User: What surface does this nanobody cover on its target, the ribonuclease P protein component from a Chitinophagales bacterium?

Target: MSTNPSSHHFTFKKQDRLCRKKLIDELFQKGSSFFIYPFKVQYLKKKLELQAPAQLLISVPAKIFSRAVDRNRIKRLIREAYRLNKPLLYESLKSTNQNLLIAFIYTSKNIEPFELVKSKIILIIKTLTEINAVVRKNNQ

Starting nanobody: DVQLVESGGGLVQPGGSLRLSCAASESIFSFNVMAWYRQGPGEQRELVAVITNRGDTNYADSVKGRFTISRDNAKNMVYLLMSNLRPEDTAVYYCNRPASEPWGQGTQVTVSS

In silico complex, binder last:
Amino acid sequence: MSTNPSSHHFTFKKQDRLCRKKLIDELFQKGSSFFIYPFKVQYLKKKLELQAPAQLLISVPAKIFSRAVDRNRIKRLIREAYRLNKPLLYESLKSTNQNLLIAFIYTSKNIEPFELVKSKIILIIKTLTEINAVVRKNNQ
Amino acid sequence: DVQLVESGGGLVQPGGSLRLSCAASESIFSFNVMAWYRQGPGEQRELVAVITNRGDTNYADSVKGRFTISRDNAKNMVYLLMSNLRPEDTAVYYCNRPASEPWGQGTQVTVSS
């Protein structure tokens, strides 16, 4: 058994990361998108046999942020906001037996304050959760 | 800034049909999921239908099979074709990006004999 079950809800582990090239390609080829500044959000519903109901890719373009330190700082801000707020999305996906591939693409030219990043990630999660709530039931 | 204008509502008899329209600014429309919501008297606003920028659709169970959401990307328009209308479909209908503010004024749909 886990030593701290509540902390597992707020983690961001390998199972939460979108790393497989084939899935990433499919997300950008077949997925849908929306924009909530400073993010472009790409997403795709897909049946996955994985423990985590969603997998996230975070992209911070090198063309805008040439220094890796800056890109990693932005990625850390995004990851922190996501891991703290993903439980709402995960519960919705589990209850509807759905899986989701997601990319957050950072579009601001600035390292935005954490409170802005957090507020927008919360809005994105709420948006994805609402999209999932309208999803057709599994008609078995 | 979000500009959303809903139209096409009216008074209709049970079993009738209406087509609602939503004009949205290009900055909101071109890359976004669009949705229709409705709010009946004394009720919370509820999500009715969703359409992705690629045209994939999803519906609330209460309207599935009767309502059809569609979009015209060239005109930045979203539509809701409502068929076989029932008195419980009476509401103000709104379009928006999911989980977004502000809302437009909406368009009133009234289904009564």
């Amino acid at each position: 058994m886990s030593t701290n079950p509540s902390s597992h809800h707020f983690t961001f582990k390998k199972q939460d990361r979108l790393c497989r090239k084939k899935l990433i390609d499919e997300l950008f080829q077949k997925g849908s998108s929306f924009f909530i500044y400073p993010f472009k959000v790409q997403y795709l519903k897909k049946k996955l046999e994985l423990q985590a109901p969603a997998q996230l890719l975070i992209s911070v373009p090198a063309k805008i942020f040439s220094r890796a330190v800056d890109r990693n700082r932005i990625k850390r801000l995004i990851r922190e906001a996501y891991r703290l707020n993903k439980p709402l999305l995960y519960e919705s996906l589990k209850s509807t037996n759905q899986n989701l591939l997601i990319a957050f693409i950072y579009t601001s030219k600035n390292i935005e304050p954490f409170e802005l990043v957090k507020s927008k990630i919360i809005l994105i999660i709420k948006t994805l959760t609402e999209i999932n709530a309208v999803v057709r039931k599994n008609n078995q | 800034d979000v500009q959303l204008v809903e139209s096409g509502g009216g008074l209709v008899q049970p079993g009738g049909s209406l087509r609602l329209s939503c004009a949205a600014s290009e900055s909101i429309f071109s890359f976004n999921v669009m949705a229709w919501y409705r709010q009946g008297p004394g009720e919370q606003r509820e999500l009715v239908a969703v359409i992705t920028n690629r045209g994939d659709t999803n519906y609330a169970d209460s309207v599935k099979g009767r309502f059809t959401i569609s979009r015209d990307n060239a005109k930045n328009m979203v539509y809701l074709l409502m068929s076989n209308l029932r008195p419980e479909d009476t509401a103000v209908y709104y379009c928006n990006r999911p989980a977004s503010e502000p809302w437009g004024q909406g368009t009133q749909v009234t289904v009564s004999s």

Reply: The site spans beta strands bearing serines and aromatic side chains, and a neighboring helix that mixes hydrophobic and charged residues. Every structure and effect on binding here is a computed prediction, presumably a reasonable guess, and none is measured. Numbering runs sequentially along each chain, without an antibody scheme.

User: What happens on swapping the binder's phenylalanine 31 to glycine and arginine 54 to asparagine?

Reply: The pair is predicted to impair binding. It removes an aromatic ring from CDR1 and a positive charge from CDR2. Neither this design nor the start is placed reliably on the target, so contacts cannot say why.

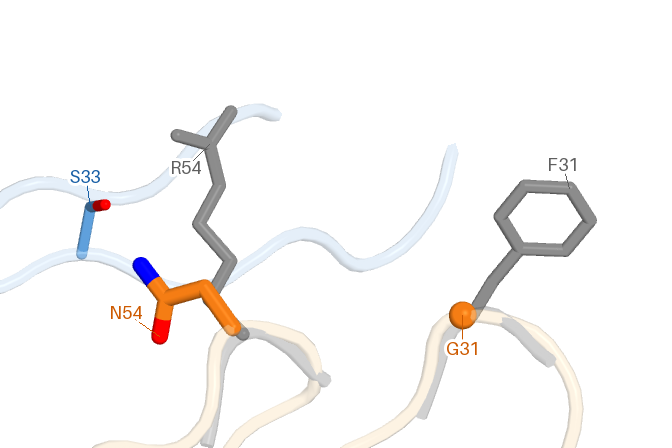
Phenylalanine 31 to glycine and arginine 54 to asparagine are overlaid near target Ser33, with old side chains gray, new ones orange and target residues blue. The close-ups each come from a single predicted structure, whose polar contacts are dashed; a bond that most other predictions lack is treated as absent in the text.

User: What about asparagine 58 to leucine, in CDR2?

Reply: This is computed to be unfavorable against the start. A polar amide becomes hydrophobic, but the binder's placement remains too uncertain for a structural explanation.

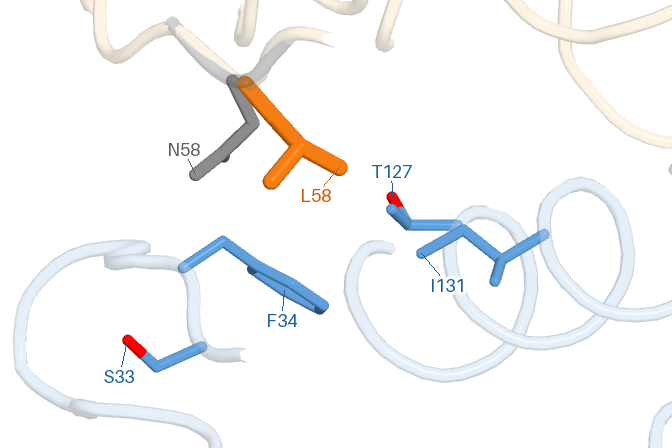
Asparagine 58 to leucine is overlaid near target Ser33, Phe34, Thr127 and Ile131.

User: And phenylalanine 31 to leucine?

Reply: It is predicted to improve binding, making this the best design so far. The binder now has a defined position, with Leu31 grazing target Phe34 and Phe35. A smaller hydrophobic side chain may fit beside those rings more easily, though there are no reliable earlier contacts to compare.

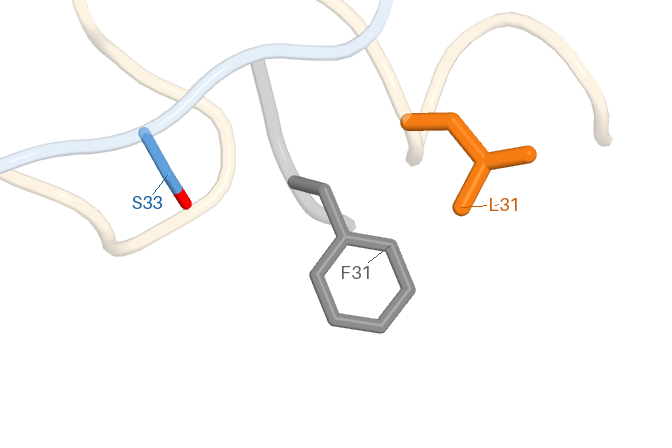
Phenylalanine 31 to leucine is shown near target Ser33.

User: From there, what about asparagine 32 to tyrosine with proline 98 to threonine?

Reply: That design is expected to be a much weaker binder. Beforehand, Asn32 in CDR1 brushes target Phe35 and Pro98 in CDR3 rests on target Thr127; afterward, there is no dependable placement. Added bulk or a loosened loop could be responsible.

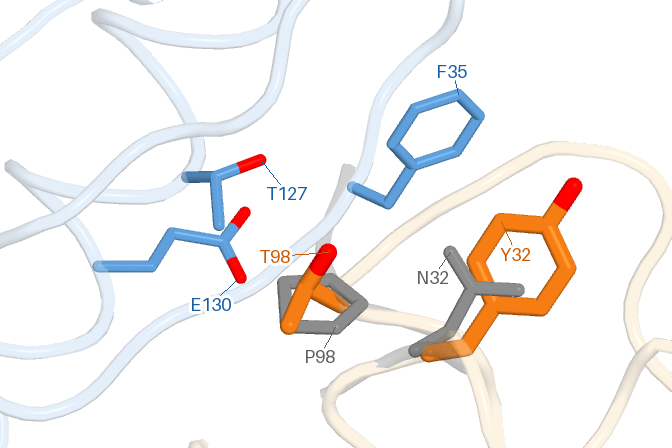
Asparagine 32 to tyrosine and proline 98 to threonine are overlaid near target Phe35, Thr127 and Glu130.

User: How do leucine 31 to tyrosine and alanine 99 to isoleucine fare?

Reply: Together they are computed to be strongly unfavorable. Leu31 lies by the target's phenylalanines, and Ala99 in CDR3 skims target Leu123, Lys126, Thr127 and Glu130. Both side chains grow and the binder's position becomes uncertain, suggesting crowding at either site.

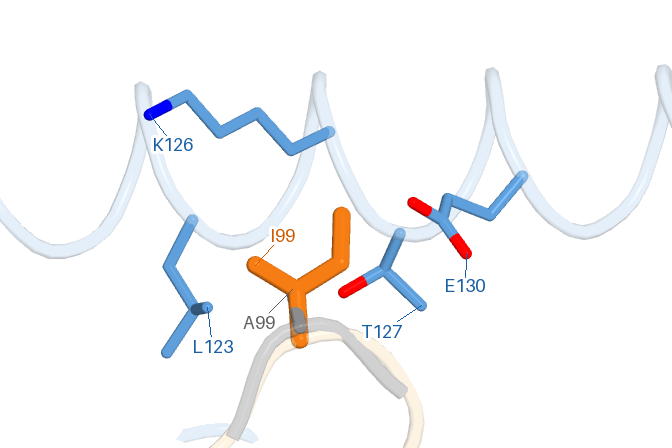
Alanine 99 to isoleucine is shown with target Leu123, Lys126, Thr127 and Glu130.

User: What does valine 33 to leucine do?

Reply: It is predicted to impair binding. Val33 in CDR1 sits against target Phe34, whereas the leucine design has no clear placement. Both are hydrophobic, so leucine's longer reach may be the difficulty.

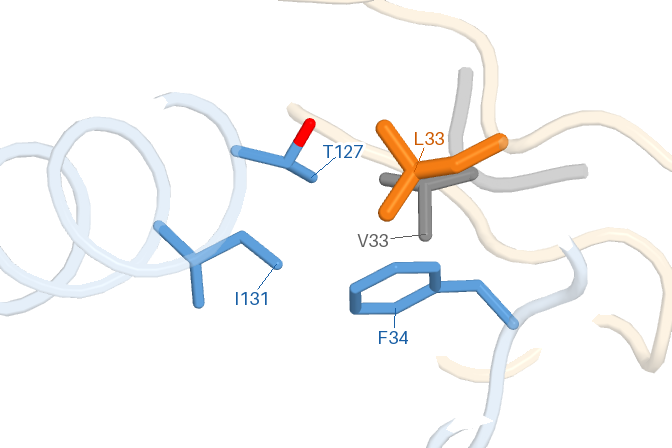
Valine 33 to leucine is shown with target Phe34, Thr127 and Ile131.

User: And leucine 31 to tyrosine with proline 98 to methionine?

Reply: This is expected to be a far weaker binder. Leu31's light contact with the target's phenylalanines and Pro98's contact with target Thr127 give way to an unresolved interface. Neither swap appears alone, so neither can take the blame.

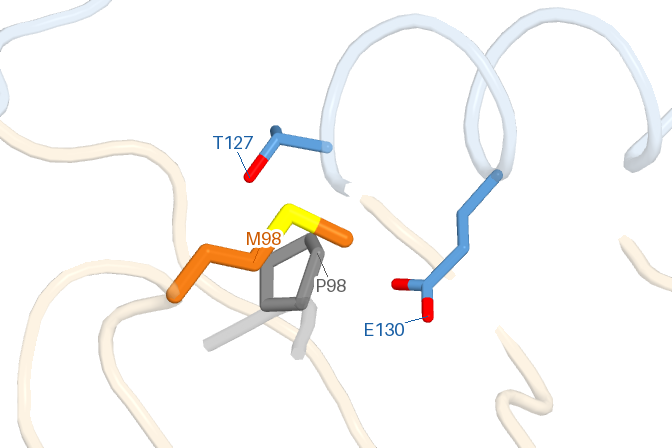
Proline 98 to methionine is shown with target Thr127 and Glu130.

User: What about valine 33 to proline with asparagine 53 to aspartate?

Reply: The pair is computed to be favorable, and both swaps join Leu31 in the best design so far. Pro33 keeps the contact with target Phe34 and also reaches target Ile131, bridging strand and helix. In CDR2, Asn53 only grazes target Ser33, while Asp53 lies against target Ser32 and Ser33 and hydrogen bonds to the latter's backbone and side chain. Binder Arg97 also gains a hydrogen bond to the backbone of target Phe35. This design alone cannot divide the credit.

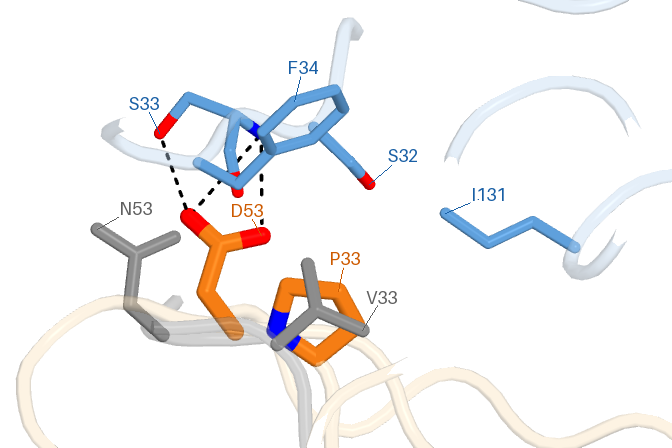
Valine 33 to proline and asparagine 53 to aspartate are shown with target Ser32, Ser33, Phe34 and Ile131.

User: What if Asp53 stays and the swap is proline 33 to valine?

Reply: That is predicted to impair binding, so proline stays. Valine still meets target Phe34 but misses Ile131, and binder Arg97 loses its hydrogen bond. This isolates a contribution from proline, whose ring may both fit between the target's hydrophobic side chains and steady the loop.

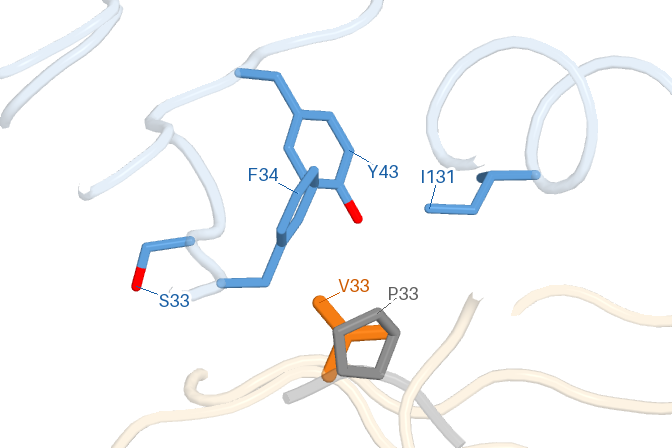
Proline 33 to valine is shown with target Ser33, Phe34, Tyr43 and Ile131.

User: How does alanine 99 to histidine fare?

Reply: It is computed to be highly unfavorable. Ala99 now nestles against target Lys126 and Thr127, and its backbone hydrogen bonds to target Glu130. With histidine, no reliable arrangement emerges. Probably a ring cannot fit where a methyl group lets the backbone approach the helix.

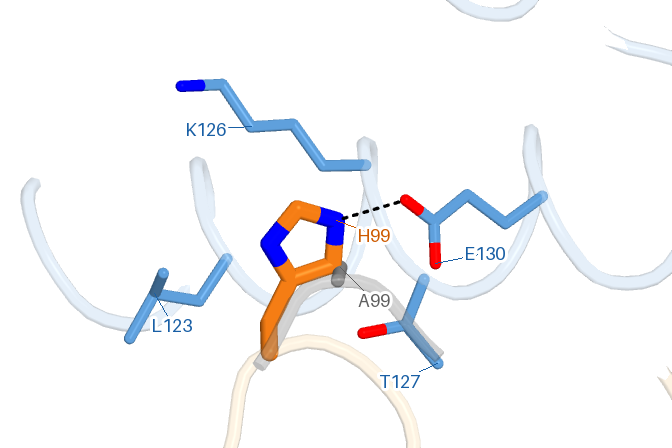
Alanine 99 to histidine is shown with target Leu123, Lys126, Thr127 and Glu130.

User: And threonine 52 to serine, in CDR2?

Reply: This design is expected to be a stronger binder, and the swap carries forward. Thr52 only skims target Ser32 and Tyr43, whereas Ser52 hydrogen bonds to that serine. Binder Arg54 also gains contact with target Lys30. Dropping the methyl group may let the hydroxyl find a better angle.

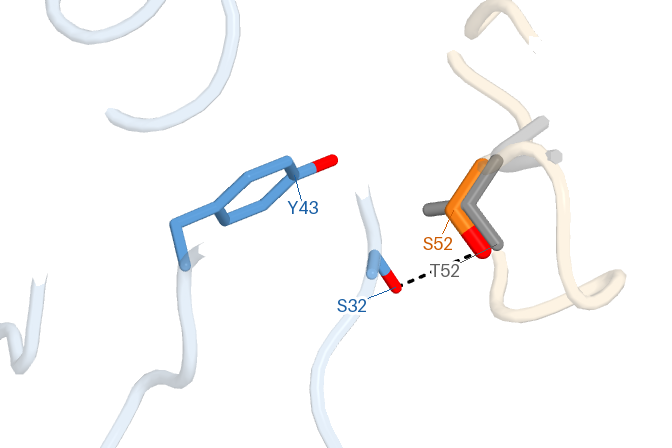
Threonine 52 to serine is shown with target Ser32 and Tyr43.

User: What about aspartate 53 to arginine?

Reply: It is predicted to impair binding severely. The aspartate's hydrogen bonding to target Ser33 is gone, and the binder's position becomes uncertain. A long, positive hydrogen bond donor is presumably a poor substitute for a short, negative acceptor here.

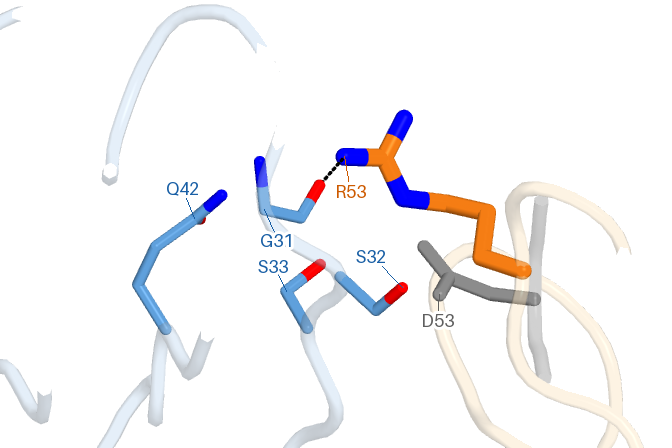
Aspartate 53 to arginine is shown with target Gly31, Ser32, Ser33 and Gln42.

User: What comes of leucine 31 to serine with proline 33 to isoleucine?

Reply: The result is expected to be a much weaker binder. In the best design so far, Leu31 leans on target Phe35 and Pro33 on target Phe34 and Ile131; this design has no trustworthy placement. Losing proline is a plausible cause, given the valine result, but serine may contribute.

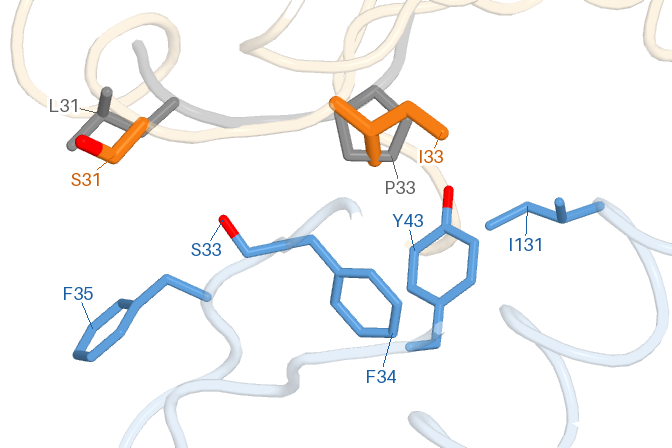
Leucine 31 to serine and proline 33 to isoleucine are shown with target Ser33, Phe34, Phe35, Tyr43 and Ile131.

User: And arginine 97 to valine, in CDR3?

Reply: This is computed to be very unfavorable. Arg97 hydrogen bonds to the backbone of target Phe35, while short, nonpolar valine makes no lasting contact. Binder Pro33 and Pro98 also lose touch with target Ile131, suggesting that arginine helps hold the neighboring packing together.

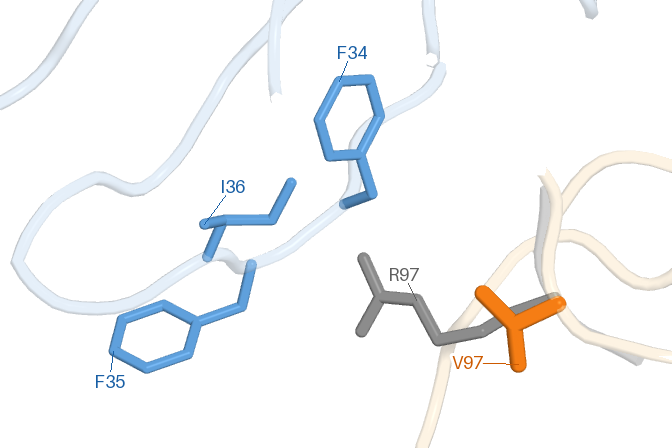
Arginine 97 to valine is shown with target Phe34, Phe35 and Ile36.

User: What does asparagine 58 to aspartate do?

Reply: It is predicted to improve binding and is kept. Asn58 rests on target Val135, while Asp58 meets target Val134 and forms a salt bridge with target Lys45. Adding a complementary charge without extra bulk may outweigh the lost contact between binder Asp61 and target Arg136. The earlier leucine offers no such charge.

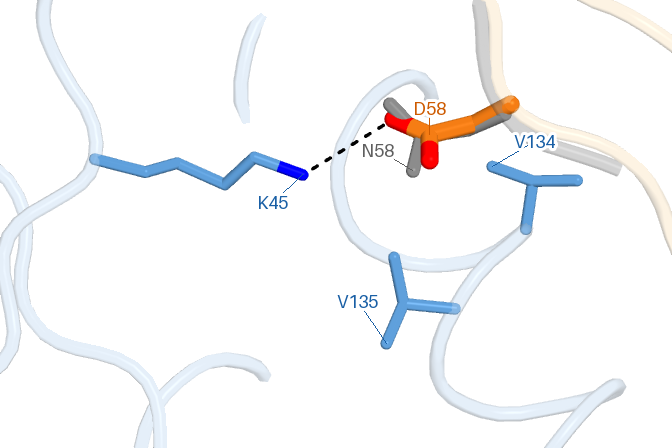
Asparagine 58 to aspartate is shown with target Lys45, Val134 and Val135.

User: How about leucine 31 to glycine with serine 100 to glycine?

Reply: The pair is computed to be favorable, giving a new best design so far. Leu31's packing against target Phe35 becomes a glancing contact with target Ser33, Phe34 and Phe35. Position 100 in CDR3 has no persistent contact either way, and binder Val50 gains contact with target Val134. The swapped residues' own contacts do not explain the gain, though flexibility might help the loops settle.

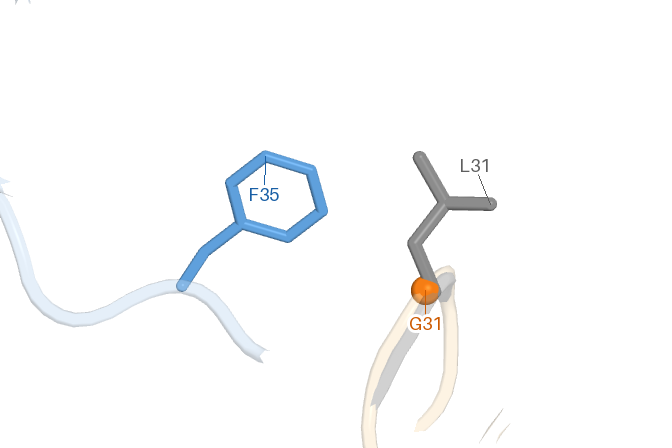
Leucine 31 to glycine is shown with target Phe35.

User: And serine 52 to glycine?

Reply: That is predicted to impair binding greatly. Glycine has no hydroxyl to bond with target Ser32. Binder Asp53 also loses its packing against target Ser32 and Ser33, as does binder Arg54 against target Lys30. Together with the threonine comparison, this suggests that a small, unhindered hydroxyl anchors CDR2.

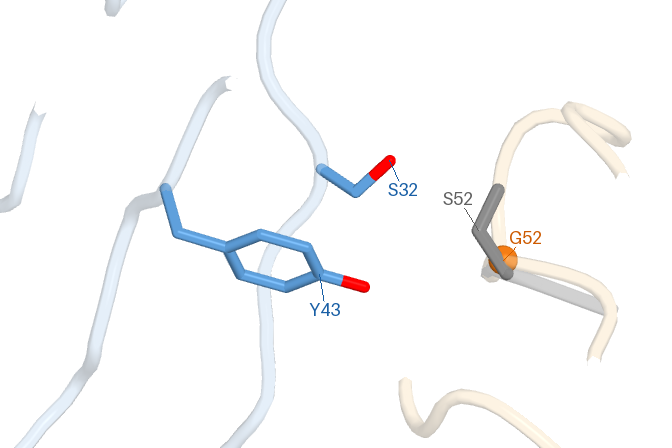
Serine 52 to glycine is shown with target Ser32 and Tyr43.

User: Which design is best overall?

Reply: It is the one carrying Gly31, Pro33, Ser52, Asp53, Asp58 and Gly100. It is expected to be a far stronger binder than the start, and its interface is predicted with confidence.

Its sequence is: DVQLVESGGGLVQPGGSLRLSCAASESIFSGNPMAWYRQGPGEQRELVAVISDRGDTDYADSVKGRFTISRDNAKNMVYLLMSNLRPEDTAVYYCNRPAGEPWGQGTQVTVSS

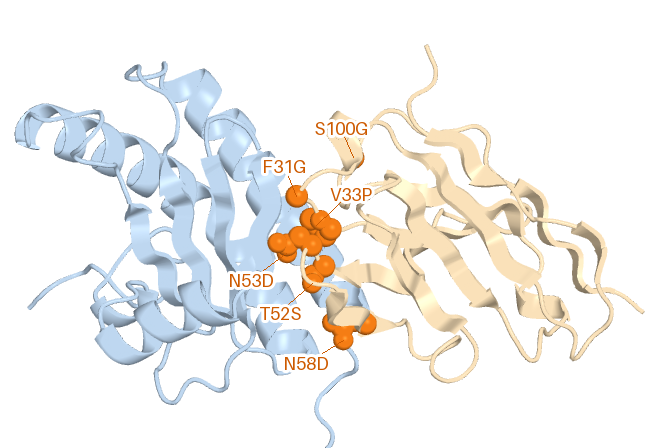
The whole complex shows the target in pale blue and the binder in pale orange, with side chains that differ from the start as orange spheres.

User: What does this target want from a binder?

Reply: Along the target's strand, the predictions favor well-placed hydrogen bonds: a small hydroxyl at binder position 52 for target Ser32, a short acceptor at 53 for target Ser33, and a long donor at 97 for the backbone of target Phe35. Binder Asn32 also bonds to that backbone, and binder Arg54 to the backbones of target Gln29 and Gly31.

Toward the helix, they favor compact side chains: binder Pro33 between target Phe34 and Ile131, binder Pro98 on that isoleucine, and binder Ala99 against target Lys126 and Thr127. The framework helps, with Tyr37 bonding to target Glu130 and Leu47 meeting target Val134. Aspartate is favored at 58, although in the best design it lies against target Val134 and Val135 without the salt bridge. Glycines at 31 and 100 are supported only as a pair, and Gly31 also appears in an unfavorable pair.

The predictions argue against adding bulk at binder positions 33 or 99, reversing the charge at 53, and stripping the hydrogen bonding side chains from 52 or 97.